# Antibody mutations against a bacterial aspartate dehydrogenase

The target is aspartate dehydrogenase from bacteria, possibly a single domain of it: MLNMFRKKQPVKKEYDRANQKPVLRCSICTGEQVAGFKNIHTGQWEEVMLIKNEEDLETFKRTYDLKEVAKEY

The starting antibody Fv, with residues numbered sequentially along each chain (HC heavy, LC light): VH: QVQLVQSGSELKKPGASVRISCKASGYNATKGFINWVRQAPGQGLEWMGWINPLFGQITYAQAFTGRFVFSLDTSVNTAYLQINSLEAGDTAVYYCARLNTGNTPKFDYWGQGTLVTVSS VL: QSALTQPPSASGSPGQSVTISCTGTSSDIGGNNYVSWYQQHPGSAPKLIIYEVSKRPSGVPDRFSGSKSGNTASLTVSGLQAEDEADYYCSSRVRAFVFVFGGGTKLTVL

Predicted starting complex, target first:
Amino acid sequence: MLNMFRKKQPVKKEYDRANQKPVLRCSICTGEQVAGFKNIHTGQWEEVMLIKNEEDLETFKRTYDLKEVAKEY
Amino acid sequence: QVQLVQSGSELKKPGASVRISCKASGYNATKGFINWVRQAPGQGLEWMGWINPLFGQITYAQAFTGRFVFSLDTSVNTAYLQINSLEAGDTAVYYCARLNTGNTPKFDYWGQGTLVTVSS
Amino acid sequence: QSALTQPPSASGSPGQSVTISCTGTSSDIGGNNYVSWYQQHPGSAPKLIIYEVSKRPSGVPDRFSGSKSGNTASLTVSGLQAEDEADYYCSSRVRAFVFVFGGGTKLTVL
């Protein structure tokens, strides 16, 4: 039974839009992608979600009401 | 304050199952994953994997991909570790811990541990 | 399998300094700064004492310090006190959201 405690329900969350921007960090070495938020003043990185496929990325974007997420390497 | 409170010790026979609870209070789901860590008697800490309480994603360490099951009940802010088909080698203290995923990943809050004893 | 190697034991007298090493690879300790140290007294849960190589959480005395060079992280406990007698574990990130622990070091205060 796949993810029996996770339901496909809308989850909406806020982030600090004034000081953070959404980023998809892509590892060239491992191929891993991690969605999160980067402080635009300090460069500090907050990891939120491991992205294994397009559905994961769309879930992240929908959760935070994002149109696009810039890639970084 | 984040606080993780685990269920009490368990005495089980081989072949049985056990479910350990880890109730979180003050926990912001956007700030980290619940991890499970095993410590057999006289041994070191052994990372078992995590569950992301916000998205329900689960990762198991390779050694724990079989009989060990992580789950959540978000209505009571509780994570669970279930161990099926218990073996004598499963005797250990099991900790839940928060991996803070904010600016600097670290295990900043730990449950008090749950001793599981498996004996005939 | 832990990639992090710690000495199984260390010791010192009250007031002295002791350094505990934690050796990994370029994929973990050498590759990032998400290195942390945990203190565990008998019968108790581990407690975070150092994160991000050298930072101390609030309430941790400044006689605990951390550093790294290459693939080796170090925890130094200065001004040893009896309550410092405990097991110490290093930890490092190996992949996104995946951490490993060192084998642990039993610190004895003589």

Nothing here has been measured in a lab; the structures are modelled, and each effect is called from how a structure prediction model rates the interface.

## HC G102K and N103D with LC R95F and F97R

This variant makes four mutations in the starting design: G102K and N103D in CDR-H3, R95F and F97R in CDR-L3. Predicted affinity falls, and the parent sequence stays as it is. In the parent, LC R95 forms a salt bridge with the target's E32 and packs against it, while LC F97 lies on the target's V34, E47, M49 and L50. HC N103 packs on Q44, and HC G102 makes only light contact with W45, E46 and E47. The model does not place the variant confidently, so its new contacts can't be read. A likely factor is that the light chain's charge and its aromatic ring trade places, leaving a ring near acidic E32 and a charge near a greasy patch. The four mutations can't be separated.

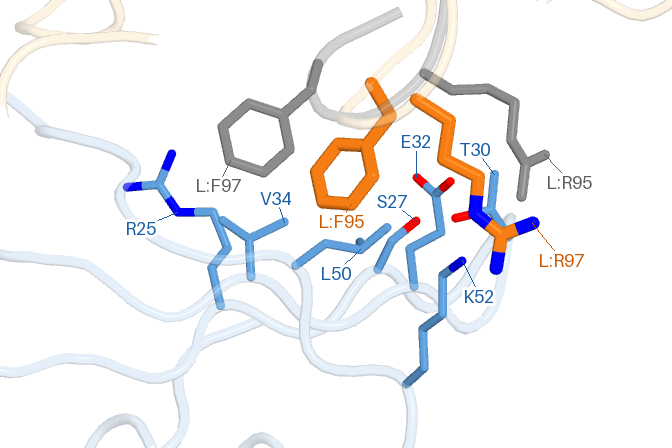
LC R95F and F97R, with the variant laid onto the earlier design's pose: old side chains in gray, new ones in orange, and target residues including E32, V34 and L50 in blue. Here and below, any dashes link polar atoms that lie close in one sampled model; the discussion ignores those that don't recur across predictions.

## HC P105S

The next variant carries one mutation, P105S, near the end of CDR-H3. It brings a predicted gain in affinity, and S105 joins the parent sequence. P105 only grazes the target's E47, and S105 has no steady contact of its own in this model. The change shows up around it instead: the pose shifts, HC T101 gains an H-bond to E46 and HC T104 gains one to E47, while LC F97 no longer packs on M49. One plausible reading is that replacing a rigid proline lets the loop settle into a position where its neighbours' polar groups can reach the two glutamates.

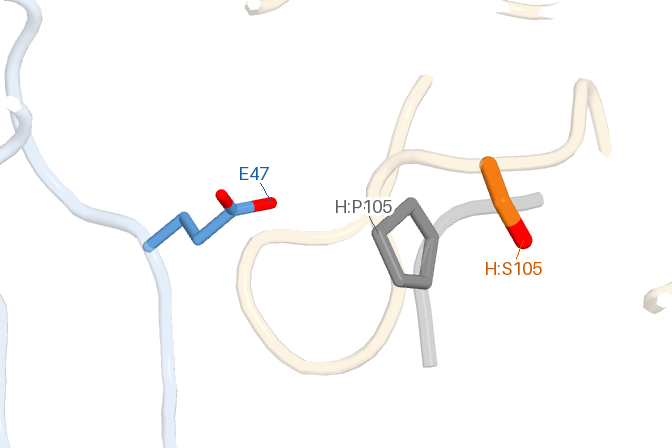
HC P105S beside the target's E47.

## HC W50I, L54E, G102F and K106P

Four heavy-chain mutations are made together on the S105 parent: W50I and L54E in CDR-H2, G102F and K106P in CDR-H3. Predicted affinity rises, and all four are carried forward. The clearest new contacts belong to HC E54. Where L54 merely packs on the target's K13, E54 keeps that packing, adds a salt bridge to K13 and makes an H-bond to Y64. HC F102 now packs on Q44 and E46, which G102 hardly touched. Elsewhere, HC K31 gains an H-bond to Y64 and HC Q57 packs on L50.

There are losses too. HC W50 packed on the target's L50 and I50 does not, and the T101 H-bond to E46 disappears. Residue 106 has no steady contact before or after. An acid facing a lysine is a sensible explanation for part of the gain, but this variant alone can't divide the credit.

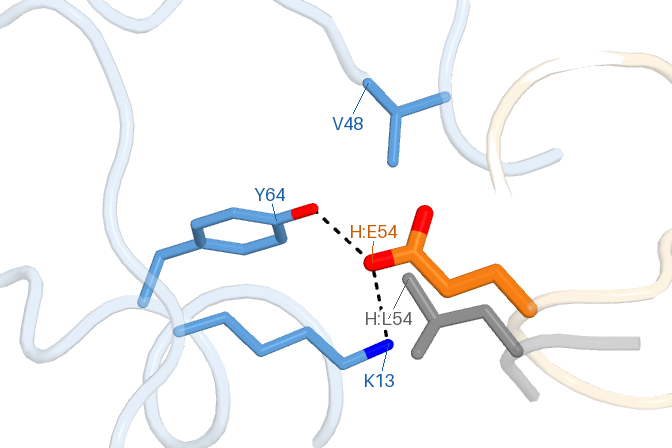
HC L54E with the target's K13, V48 and Y64.

## HC F33Y

F33Y, in CDR-H1, adds a single hydroxyl group to a ring that sits lightly against the target's E47 and V48. Predicted affinity falls, so F33 stays. The contacts don't explain this, because Y33 actually gains an H-bond from its side chain to the backbone of V48. Perhaps the cost of burying a polar group outweighs the new bond, but the model doesn't show that directly.

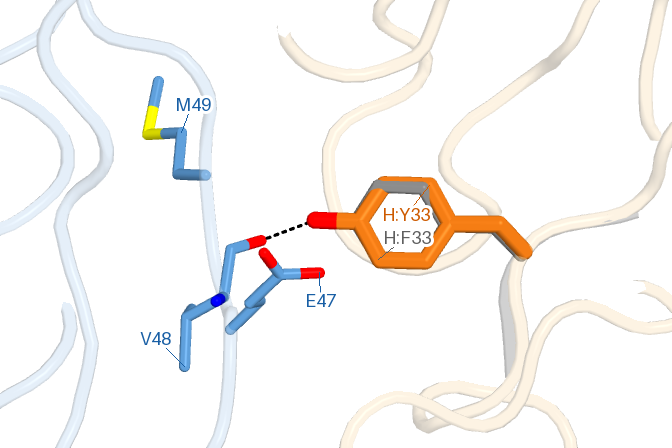
HC F33Y with the target's E47, V48 and M49.

## HC F55Y

The same small chemical change is made in CDR-H2, where F55Y replaces a phenylalanine packed on the target's V48, M49, T59 and T63. This time there is a large predicted loss, and F55 is kept. Y55 still packs on V48, M49 and T59 but no longer on T63, and the H-bond between HC K31 and Y64 goes as well. The added hydroxyl probably suits this largely nonpolar pocket poorly.

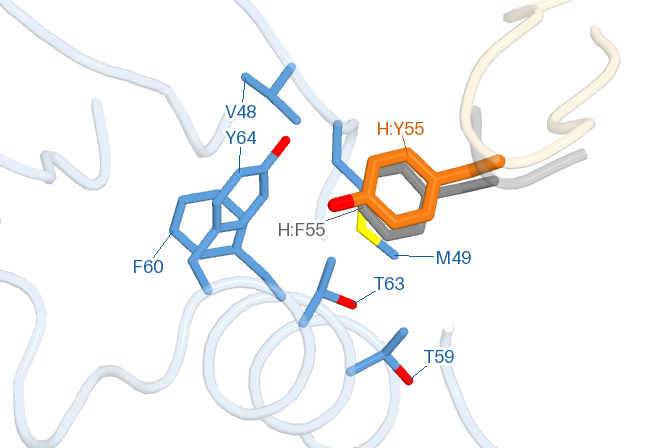
HC F55Y with target residues including V48, M49, T59 and T63.

## HC F102L with LC R93K, A96I and F97W

This variant combines F102L in CDR-H3 with R93K, A96I and F97W in CDR-L3. Predicted affinity falls, and none of the four is adopted. Much of the interface survives: L102 packs on the target's Q44 and E46 as F102 did, and K93 keeps the salt bridge that R93 makes with E47. I96 packs on E32, V34 and L50 but gives up the backbone H-bond to E32 that A96 provides. W97 gains an H-bond to E47 and contact with V48 and M49, yet leaves V34. On the heavy chain, K31 loses its H-bond to Y64 and Q57 its packing on M49. Larger light-chain side chains may disturb the fit, though the bundle hides which mutation matters.

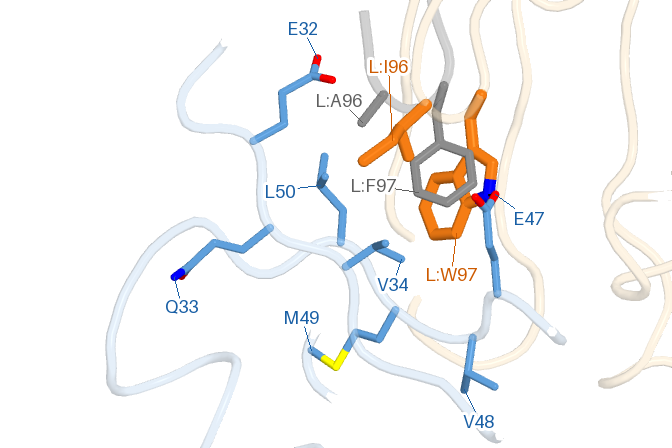
LC A96I and F97W with target residues including E32, V34, E47 and M49.

## HC F55Y and Q57L with LC R93S and F97M

Here F55Y returns alongside Q57L, also in CDR-H2, and R93S and F97M in CDR-L3. The predicted loss is large, and the parent sequence is unchanged. In that parent, the side chain of HC Q57 H-bonds to the backbone of the target's L50 and packs on M49 and L50; LC R93 pairs with E47; LC F97 covers V34, E47 and L50. The variant has no reliable modelled position, so its replacement contacts are unknown. Its sequence does remove one charge and one polar group that the parent uses, which may contribute. F55Y is already costly alone, so the other three can't be judged from this result.

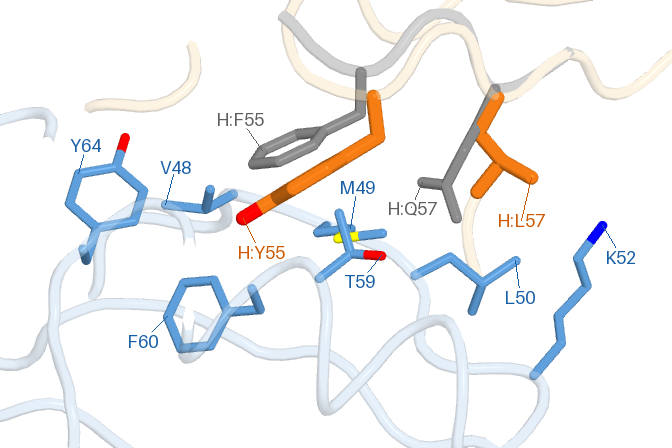
HC F55Y and Q57L, with the variant laid onto the earlier design's pose, near target residues including M49, L50 and T59.

## HC F102G

F102G puts glycine back at position 102 of CDR-H3 while leaving the rest of the parent sequence alone. Predicted affinity falls, and F102 remains. The phenylalanine's packing on the target's Q44 and E46 is replaced by a backbone H-bond from G102 to Q44, and HC K31 loses its H-bond to Y64. The likeliest reason is the missing side-chain surface. In this background, at least, phenylalanine is predicted to do better than glycine.

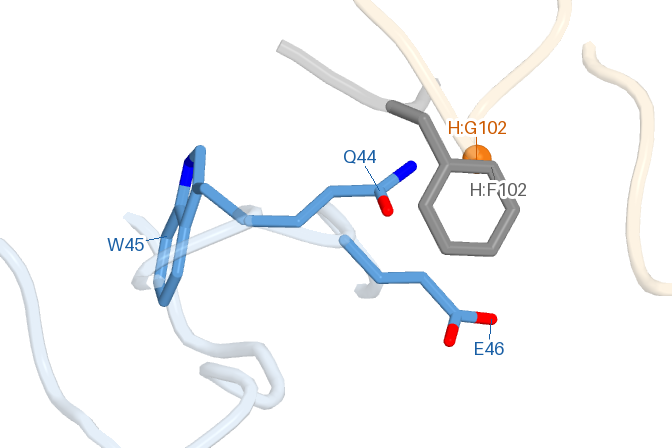
HC F102G with the target's Q44, W45 and E46.

## HC N52M

N52M swaps a polar CDR-H2 side chain for a hydrophobic one of greater length. It produces a large predicted loss, so N52 is retained. The side chain of N52 H-bonds to the backbone of the target's V48, whereas M52 finds no steady contact. The H-bonds from HC K31 and HC E54 to Y64 vanish too. Methionine can't replace asparagine's hydrogen bond, which is probably a good part of the answer.

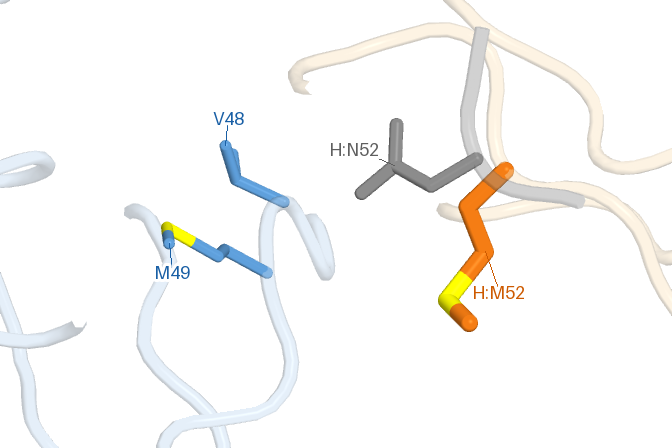
HC N52M with the target's V48 and M49.

## HC F55L

F55L keeps position 55 hydrophobic but removes its ring. Again the predicted loss is large, and F55 stays in place. L55 packs on the target's M49 and T63 but gives up V48 and T59. HC K31 loses its H-bond to Y64, and HC E54 loses its salt bridge with K13. Leucine is smaller and lacks the flat aromatic face, so it probably fills this site less well.

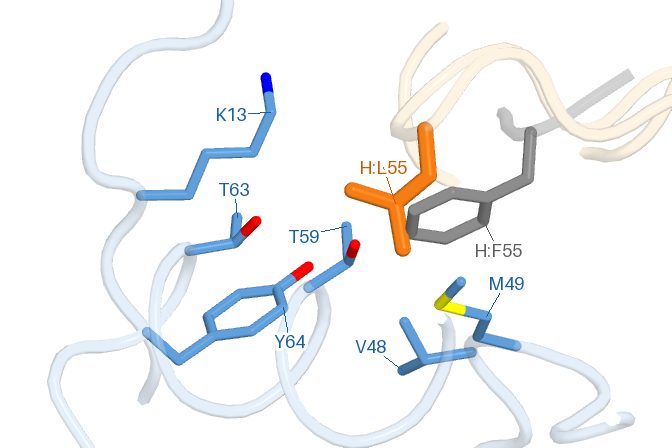
HC F55L with target residues including V48, M49, T59 and T63.

## HC K31Q, G56D, N100G and T101Q

Four heavy-chain mutations come together: K31Q in CDR-H1, G56D in CDR-H2, and N100G and T101Q in CDR-H3. Predicted affinity drops by a large margin, and none is kept. K31 has a salt bridge with the target's E46 and an H-bond to Y64, and T101 packs on E47 and pairs with it backbone to backbone. Neither Q31 nor Q101 has a steady contact; positions 56 and 100 have none before or after.

The whole pose moves. LC A96 and F97 pick up packing on V34 and M49, but the A96 backbone H-bond to E32 is lost, as are HC E54's H-bond to Y64 and HC Q57's packing on M49. LC R93 also ends up near the target's R25, a like charge. Losing the lysine's charge opposite E46 may contribute, though the mutations can't be told apart.

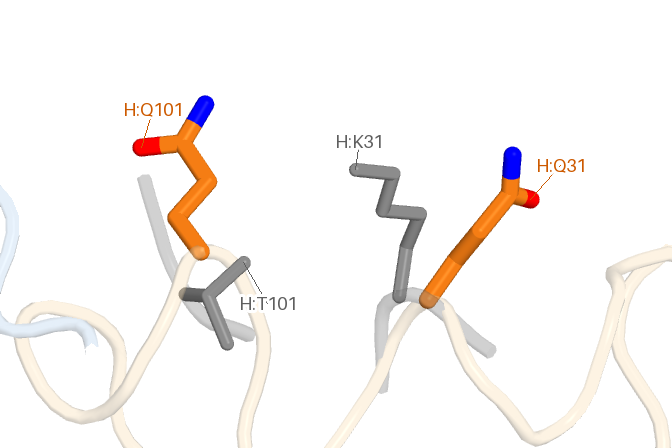
HC K31Q and T101Q, with the old binder laid onto the new pose and no target residue close enough to be drawn.

## LC A96Y

A96Y places a large aromatic side chain in CDR-L3, at a position where alanine offers a backbone H-bond to the target's E32. Predicted affinity falls, and A96 stays. The contacts don't account for it: Y96 keeps the backbone bond and also packs on E32, Q33 and V34. Extra bulk may carry a cost that a list of contacts can't show.

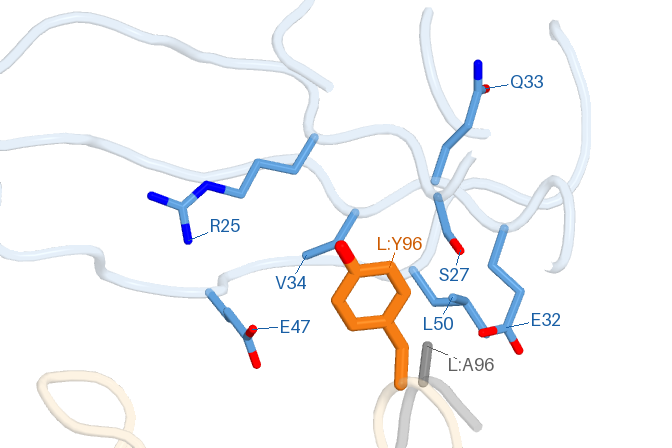
LC A96Y with target residues including E32, Q33 and V34.

## LC R93L

R93L removes a positive charge from CDR-L3. The result is a large predicted loss, and R93 is retained. The arginine's salt bridge with the target's E47 disappears, and L93 makes no steady contact in its place. Leucine can't pair with an acid, which offers a simple explanation.

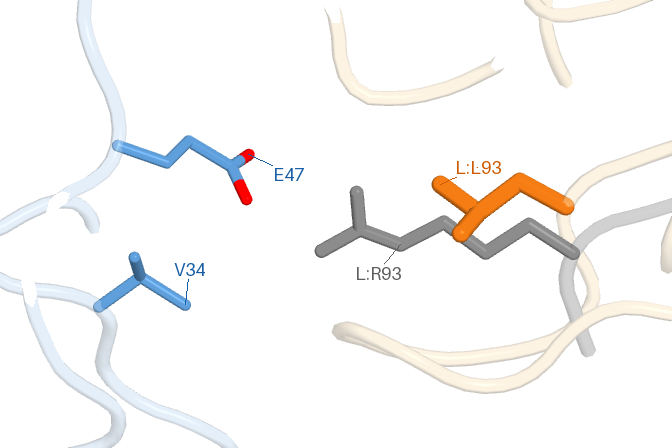
LC R93L with the target's V34 and E47.

## HC K31N, F33H, N103Q and T104Q

This variant joins K31N and F33H in CDR-H1 to N103Q and T104Q in CDR-H3. A large predicted loss follows, and the parent sequence stands. N31 H-bonds to the target's K13 but gives up K31's links to E46 and Y64. H33 touches V48 only lightly. N103 H-bonds to W45 through both its backbone and its side chain; Q103 does neither, although Q104 gains a side-chain bond to the W45 backbone. HC T101 loses its backbone pairing with E47, and HC F102 its packing on Q44. LC F97 trades V34 for M49. The lost lysine charge may again matter, but no single mutation can be blamed.

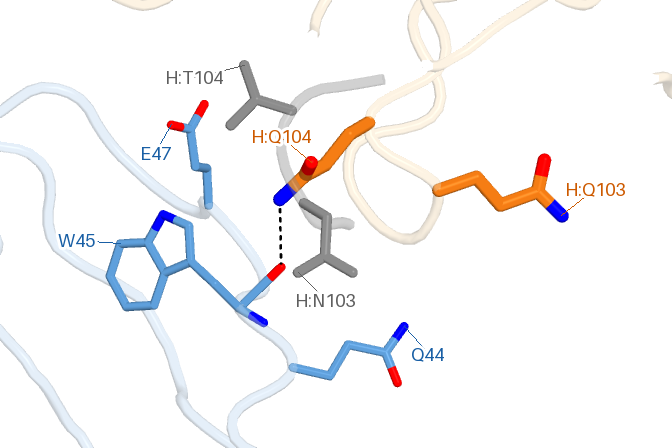
HC N103Q and T104Q with the target's Q44, W45 and E47.

## HC P53L

P53L changes a CDR-H2 residue that has no steady contact with the target, and leucine has none either. Predicted affinity rises, and L53 is carried forward. The differences are nearby: the backbone of HC T30 gains an H-bond to the target's K13, and HC E54 now packs on Y64 as well as K13, while HC K31 loses its H-bond to Y64. Swapping proline for a less rigid residue may let the loop adjust, but the contacts give only an indirect explanation.

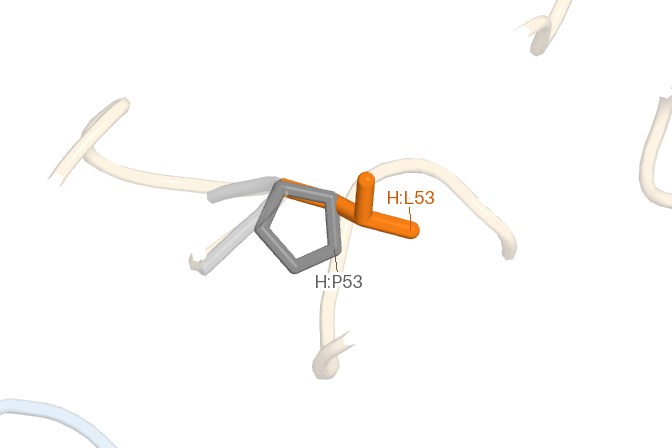
HC P53L, with no target residue close enough to be drawn.

## The resulting design

The best design carries HC W50I, P53L, L54E, G102F, P105S and K106P. Its predicted affinity is far above the starting design's, and its modelled interface is confident: VH: QVQLVQSGSELKKPGASVRISCKASGYNATKGFINWVRQAPGQGLEWMGIINLEFGQITYAQAFTGRFVFSLDTSVNTAYLQINSLEAGDTAVYYCARLNTFNTSPFDYWGQGTLVTVSS VL: QSALTQPPSASGSPGQSVTISCTGTSSDIGGNNYVSWYQQHPGSAPKLIIYEVSKRPSGVPDRFSGSKSGNTASLTVSGLQAEDEADYYCSSRVRAFVFVFGGGTKLTVL

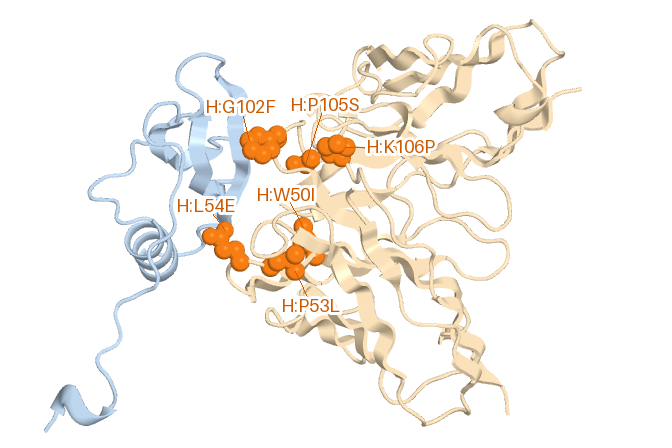
The whole final complex, with the target in pale blue, the binder in pale orange, and the side chains that differ from the start as orange spheres.

## What this target wants from a binder

The predictions favor a phenylalanine at HC 55, resting on V48, M49, T59 and T63. Tyrosine and leucine each cost a lot there on their own, so both the ring and its nonpolar character seem to matter. Beside it, HC N52 should keep a side chain that can H-bond to the V48 backbone. HC Q57 does similar work at L50, though it is tested only in a bundle.

The target's acidic residues favor positive partners. LC R93 opposite E47 has the clearest support, since leucine alone is costly there. LC R95 near E32 fits the same logic but is never tested alone. K13 calls for the opposite charge, and HC E54 supplies it, with the caveat that it arrived alongside three other mutations. HC K31 is less certain: both variants that replace it are bundles, and the best design does without its H-bond to Y64.

In CDR-H3, F102 is favored over glycine for its packing on Q44 and E46, while leucine remains unresolved. T101 and N103 offer backbone pairing to E47 and W45, but their replacements also came in groups. In CDR-L3, A96 is best left small: tyrosine alone lowers predicted affinity despite adding contacts. LC F97 looks well suited to V34 and L50, although every alternative was tried in company.

Avoid adding a hydroxyl at HC F33 or F55, and don't count contacts as proof of a gain. Residues without steady contacts deserve attention too, since P105S and P53L each raise predicted affinity alone, apparently through their neighbours. The separate contributions of W50I and K106P remain unknown.